# Sequence changes in an antibody Fv modeled against the HTH-type transcriptional regulator AcrR

Target, AcrR from Actinomycetes: MPRNRQQIPKAEREAALVDHAWELFATRGYKGTSLAEVGRAAGVAANAVRWYFPTKDDLFAAALDHYVTQVRERIEADEELAGDPQRELVALLLDMEPYRGLHREAYERIGDSEALAGTYGQIQEWLEGRLLAAITGELPADADVGLIADTAHVLFEGLLVSVRRLDRPTAEVVQLLTEALTAAAAARCGAGG

Starting Fv: VH: QVQLVQSGAEVKKPGASVKVSCKASGYGLDRLVVHWVRQAPGQRLEWMGWIVLDSGYLKYSQKFQGRVTITRDTSASTAYMELSSLRSEDTAVYYCAGPLWLIRETYYLAYWGQGTLVTVSS VL: DIQMTQSPSTLSASVGDRVTITCRASQSIGDLLAWYQQKPGKAPKLLIYDASTLQSGVPSRFSGSGSGTEFTLTISSLQPDDFATYYCQQKIRSRYTFGQGTKVEIK

This is the structural model for those sequences.
């Protein structure tokens, strides 16, 4: 049976809480945001917020999931990016870049929250899929696609959470990563065929 | 609704390893977190760890760290638990179970496999 | 790790009785507690989550209360189907521990 039909008003209240939470997390960070503050912004008590989101990590994951989903949907609908997986993946990285500090806070908590692990897992799989789609035609038939995806995963985590500021455009960094991964795959397989 | 179906019972000698599978079916599997929980005869339930099926992020119970390996095969919608260096004390029913993340009524262990009896004897 | 202690370990009761089971956490767990029912040879079944919220399909004679370190499962009028072992479980920081269980037996 689908979720109870009386959940439609609950779903609208839930969405409002997530919107207010995103605004606070985005401007004040994880540590600077409390359930009570989100409640005040939404006009409800902290206990009412906990009814929808039992922990701050649950609310944090929901806010991140909502934000990233909106960005991905906008990218996927963008006709200028259609059919260009590398440009799509760069677009998501660029949209997430202003919130690098927030992504660092989330990654520190992934082991403590199944919801954060799930949210960032979906982000990583979307990025990895776009990377693989961008380079698949240049890979040897016997390339270890799983290893390439695992390697890309590590590199994307670095881009999401890096404290060090790079004086390079994100698109240039991604281009070098795709070239390096393609060349490495060819060297590992192409030497023997 | 999620259904979890586990591999069959196993008999092992001390020092061996066992690998139990848990195949998921139904709706919402992109949100499934698979936990492993065991229960020795007449004993409490013991949590061993969890893995996000789709992405592979995982956490181990400290008690089992170093002896348990949890893995998954996303294309088969299947999680695995491998326990090494078996002893008689590892004789138990091993369950997979899990929530769908960010689905509140499932945040705990809402879905359970049927259990897999592992017997460790000489 | 957070220790979960249940009392009593065994409880004898008759059909129609009000049954109360207590679970105590070694440190505060807020509301992050669930109750499970397990019958012999079967997997546990989730009854109550977030300390007091009834899982869909669970009879209304089951209720949960408490927060922080002390929690209670109540069966308002025990039925034949309720003779089972009951476990509490916490999930602070996605680390799961169970109580030792309370067996509810026919008096």

All structures here are computed, and each effect on binding is a prediction drawn from them, not a measurement. HC and LC mark the antibody's heavy and light chains, each numbered sequentially; residues without a prefix belong to the target. Each variant is compared with the parent, the best design up to that point.

The site is mostly helical. Its center runs from I110 to E125, where acidic D112 and E114 precede the small residues A115, A117, G118 and G121. HC H35, LC K91, LC S94 and LC Y96 initially converge on E114, while CDR-H2 lies along the small residues. CDR-H3 reaches a second patch between W51 and A62.

## HC W101Y

Predicted affinity decreases sharply. In CDR-H3, HC W101 rests against A115, G118, T119 and Q122, whereas the tyrosine holds no consistent target contact. The smaller ring apparently fails to cover this surface in the starting loop, and the change is dropped.

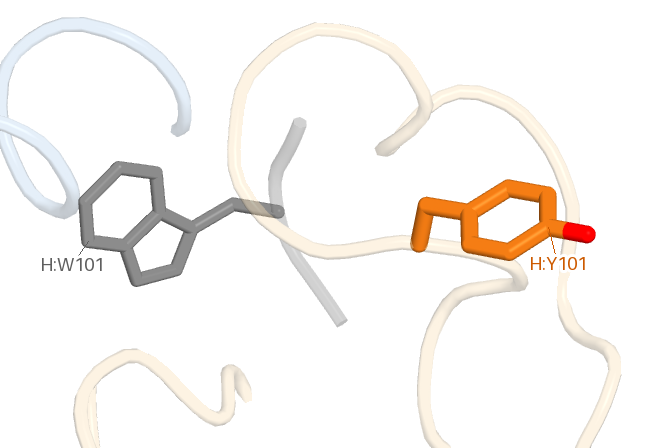
HC W101Y with the old binder overlaid on the new pose, the old side chain gray and the new orange; target residues, blue in close-ups, are too distant to be drawn here. Here and below, any dashes link polar atoms that lie close in one sampled model; only those that persist from model to model count as bonds in the text.

## HC E105H

This CDR-H3 change is predicted to be severely damaging. HC E105 has no persistent target contact, yet the histidine variant cannot be placed reliably on AcrR. The contacts offer no explanation, and the glutamate stays.

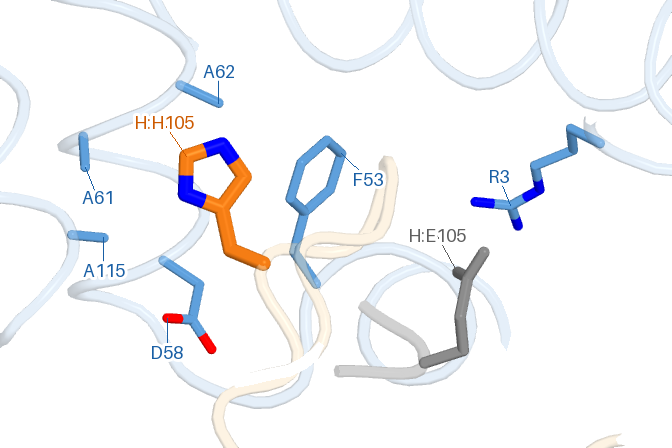
HC E105H, overlaid on the parent's pose, with target R3, F53, D58, A61, A62 and A115.

## HC W101Y + LC S94G

The pair is predicted to strongly destabilize the complex and is discarded. Besides replacing the tryptophan, it removes a CDR-L3 hydroxyl from a residue that hydrogen-bonds with D112 and E114. No dependable pose emerges. Since HC W101Y is harmful alone, the glycine's share is unclear.

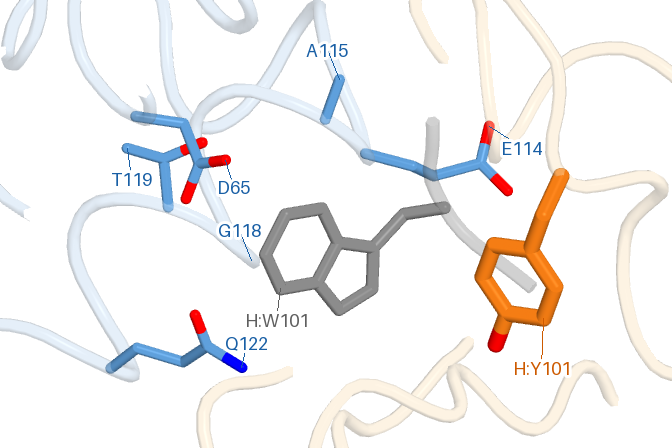
HC W101Y, overlaid on the parent's pose, with target A115, G118, T119 and Q122.

## HC P99L + HC W101Y

Predicted affinity increases, and this variant becomes the parent. HC P99 only grazes E114, while leucine packs against it. HC Y101 now lies on A115 and G118 and hydrogen-bonds to the G118 backbone and Q122. The HC D30 backbone also bonds to Q122, and HC L102 reaches D65.

The leucine is the only difference from HC W101Y alone, so replacing the rigid proline may let the loop seat the tyrosine. HC P99L is not tested by itself.

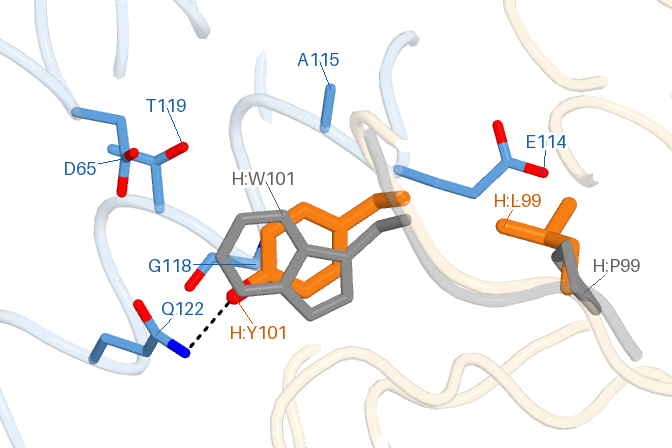
HC P99L and HC W101Y with target E114, A115, G118, T119 and Q122.

## LC S94Y + LC Y96M

These CDR-L3 changes are predicted to diminish binding greatly and are not kept. Both original residues hydrogen-bond to E114. Afterward, LC Y94 merely packs on D112 and LC M96 loses steady contact. LC K91 gains a salt bridge to E114, but HC K59 loses one to D112. Stripping two donors from one carboxylate is a plausible cause, although the tyrosine's bulk may contribute.

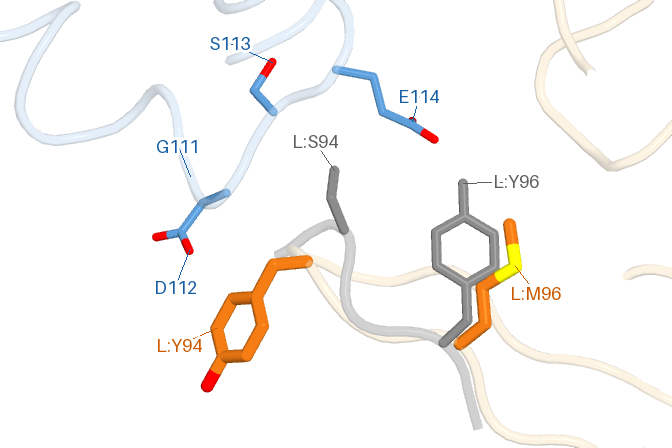
LC S94Y and LC Y96M with target G111, D112, S113 and E114.

## HC S55G

This CDR-H2 change is predicted to boost binding and is carried forward. In the parent, HC S55 sits against G121; the glycine instead makes a backbone hydrogen bond to E125. HC Y57 gains contact with Q124, LC K91 pairs with E114, and LC S94 packs against E114. Removing the side chain probably lets the loop settle more comfortably on the helix.

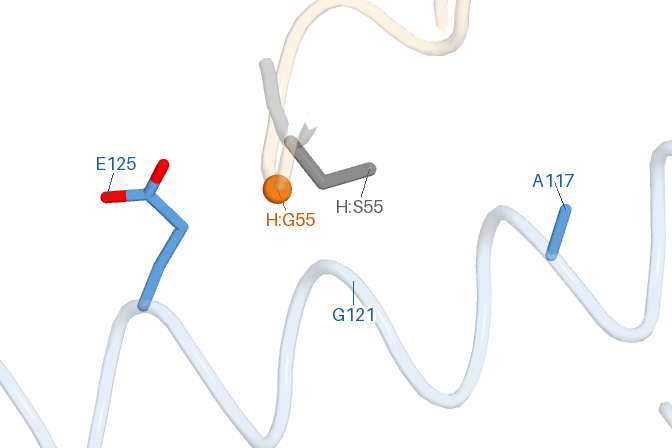
HC S55G with target A117, G121 and E125.

## HC R104Y + LC S94A

The combination is predicted to be tolerated, without displacing the parent. HC R104 hydrogen-bonds to the W51 backbone, while tyrosine finds no lasting partner. LC A94 stays against D112 with a backbone hydrogen bond but loses E114, as does LC K91. Neither original side chain therefore appears essential.

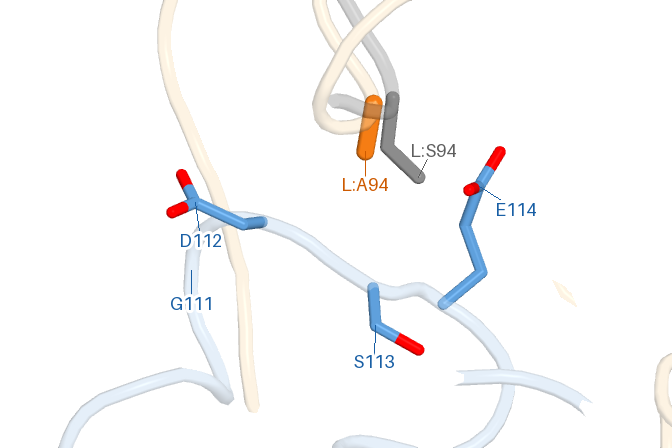
LC S94A with target G111, D112, S113 and E114.

## HC G55T + HC Y101N

Predicted affinity decreases steeply, and both changes are rejected. The parent's bond from HC G55 to E125 and the contacts of HC Y101 with A115, G118, T119 and Q122 give way to an unreliable pose. Branched threonine may crowd the helix, and asparagine lacks the ring's reach, but their effects cannot be separated.

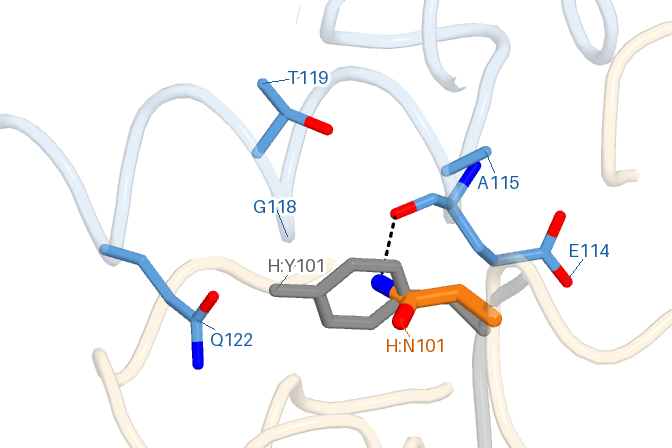
HC Y101N with target E114, A115, G118, T119 and Q122.

## HC D30E + HC G55K

Together these are predicted to destabilize the complex, so the parent stands. In CDR-H1, HC E30 keeps the backbone bond to Q122 but loses the aspartate's side-chain bond. HC K55 trades glycine's backbone bond for salt bridges to E125 and E128 and packing on G121 and H153, while HC Y57 leaves Q124. Exposed salt bridges may contribute too little to repay these losses.

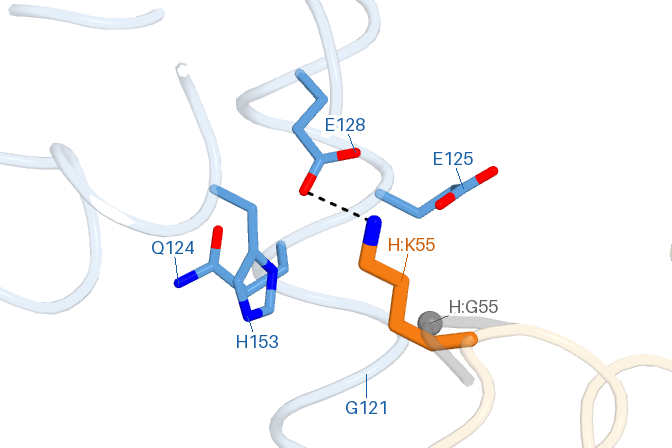
HC G55K with target G121, Q124, E125, E128 and H153.

## HC L102H + LC D50G

Predicted affinity is essentially unchanged, and neither change is retained. Like leucine, HC H102 lies on A61, A62 and D65, but it exchanges contact with A115 for a hydrogen bond to T119, perhaps an even trade. LC D50 in CDR-L2 only brushes P54, so glycine gives up little.

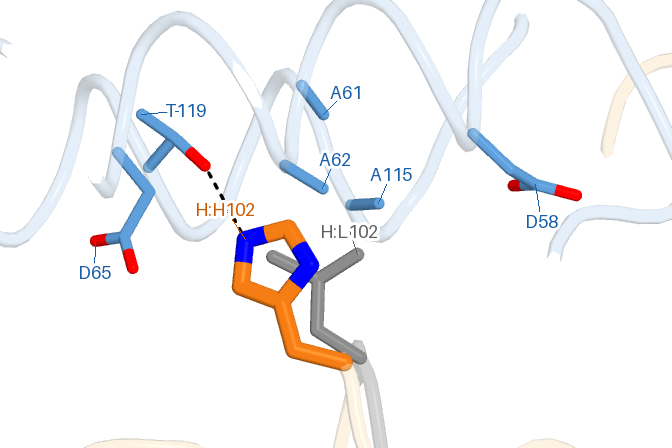
HC L102H with target A61, A62, D65, A115 and T119.

## HC K59L + HC Y107M

This pair is predicted to be tolerated but is not adopted. Packing of HC K59 on G111 and of HC Y107 on P54 and D58 dwindles to glancing contact. Meanwhile, HC E105 forms a salt bridge with K10 and LC R95 bonds to the G111 backbone, possibly compensating.

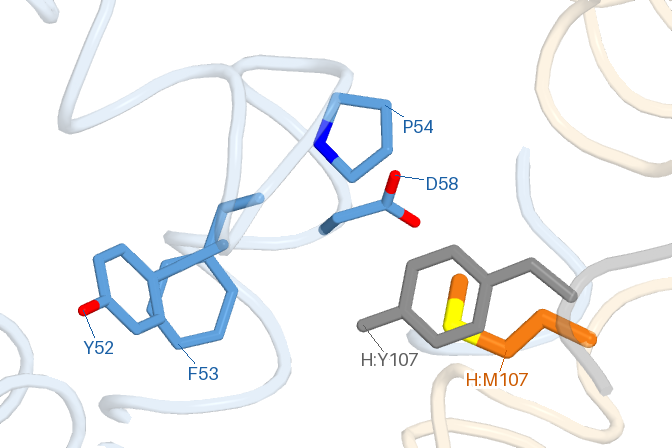
HC Y107M with target Y52, F53, P54 and D58.

## HC K59A + LC S94N

The predicted effect is neutral, leaving the parent in place. HC A59 scarcely reaches G111, whose backbone again bonds to LC R95. LC N94 loses serine's bonds to the target backbone but still packs on D112 and E114 and hydrogen-bonds to the latter. The amide seems an adequate substitute, and the lysine again looks dispensable.

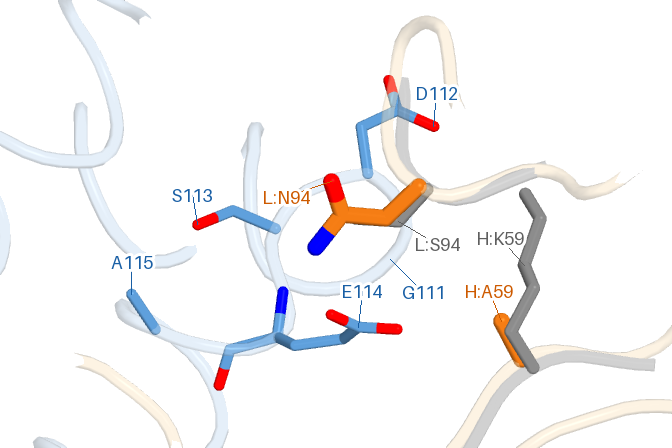
HC K59A and LC S94N with target G111, D112, S113 and E114.

## HC Y57F

Predicted affinity holds steady, and the tyrosine is kept. Phenylalanine loses hydrogen bonds to target Y107 and E157, along with contact with Q124. It still packs among target Y107, I110, A117, Y120, G121 and H153, suggesting that the ring matters more than the hydroxyl.

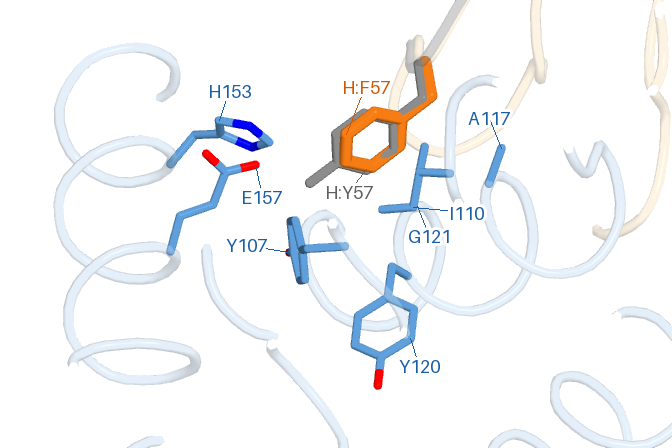
HC Y57F with target Y107, I110, A117, Y120, G121, H153 and E157.

## HC R31N + HC V52I

These changes are predicted to diminish binding and are dropped. HC R31 in CDR-H1 forms a salt bridge with D65, whereas the short, neutral asparagine only skims Q122. HC I52 covers A117 and G118 as valine does, yet HC D30, HC W50 and HC L102 lose contacts with Q122, S113 and A115, respectively. The missing charge, the added bulk or both could be responsible.

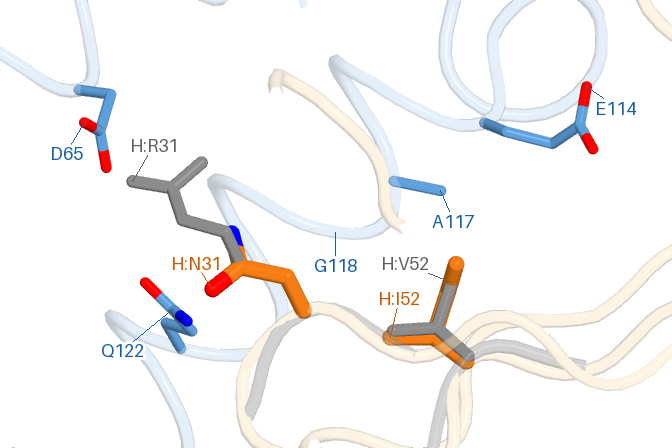
HC R31N and HC V52I with target D65, A117, G118 and Q122.

## LC S94D

The change is predicted to be tolerated, with no gain over the parent. Aspartate gives up serine's hydrogen bonds to the D112 backbone and E114 side chain, keeps one to the E114 backbone, and adds contact with S113. It also brings negative charge close to E114, a repulsion that nearby donors may soften.

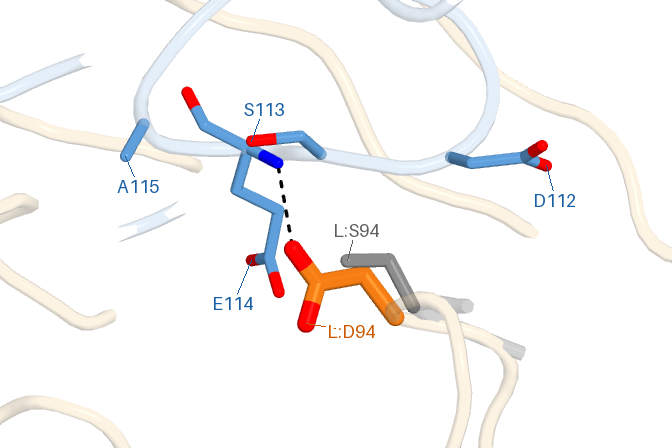
LC S94D with target D112, S113 and E114.

## The resulting design and the target's preferences

The best design carries HC S55G + HC P99L + HC W101Y. Its predicted affinity is far above that of the starting Fv, and its interface is modeled with confidence.

Final Fv: VH: QVQLVQSGAEVKKPGASVKVSCKASGYGLDRLVVHWVRQAPGQRLEWMGWIVLDGGYLKYSQKFQGRVTITRDTSASTAYMELSSLRSEDTAVYYCAGLLYLIRETYYLAYWGQGTLVTVSS VL: DIQMTQSPSTLSASVGDRVTITCRASQSIGDLLAWYQQKPGKAPKLLIYDASTLQSGVPSRFSGSGSGTEFTLTISSLQPDDFATYYCQQKIRSRYTFGQGTKVEIK

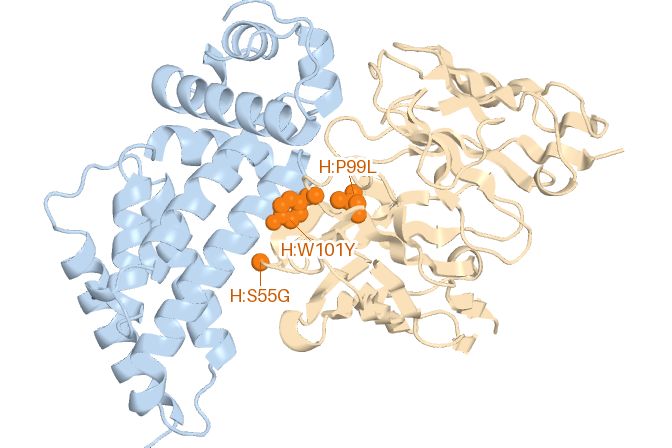
The final complex, with AcrR pale blue, the Fv pale orange and side chains that differ from the start as orange spheres.

The predictions favor close packing along the helix from A115 to E125: glycine at HC 55, an aromatic ring at HC 57, and tyrosine at HC 101 when accompanied by HC L99. Around E114, they favor polar partners such as HC H35 and LC Y96, with a small or moderately sized residue at LC 94. HC D30 facing Q122, HC R31 facing D65 and the compact HC V52 seem worth preserving, although each is changed only in a pair. HC 59, 102, 104 and 107 and LC 50 accept the replacements tried.

The models argue against HC Y101 with HC P99, against histidine at HC 105, and against losing both CDR-L3 hydrogen bonds to the E114 side chain through LC S94Y + LC Y96M. Larger residues at HC 55 also fare poorly in the combinations tested, even when they add salt bridges.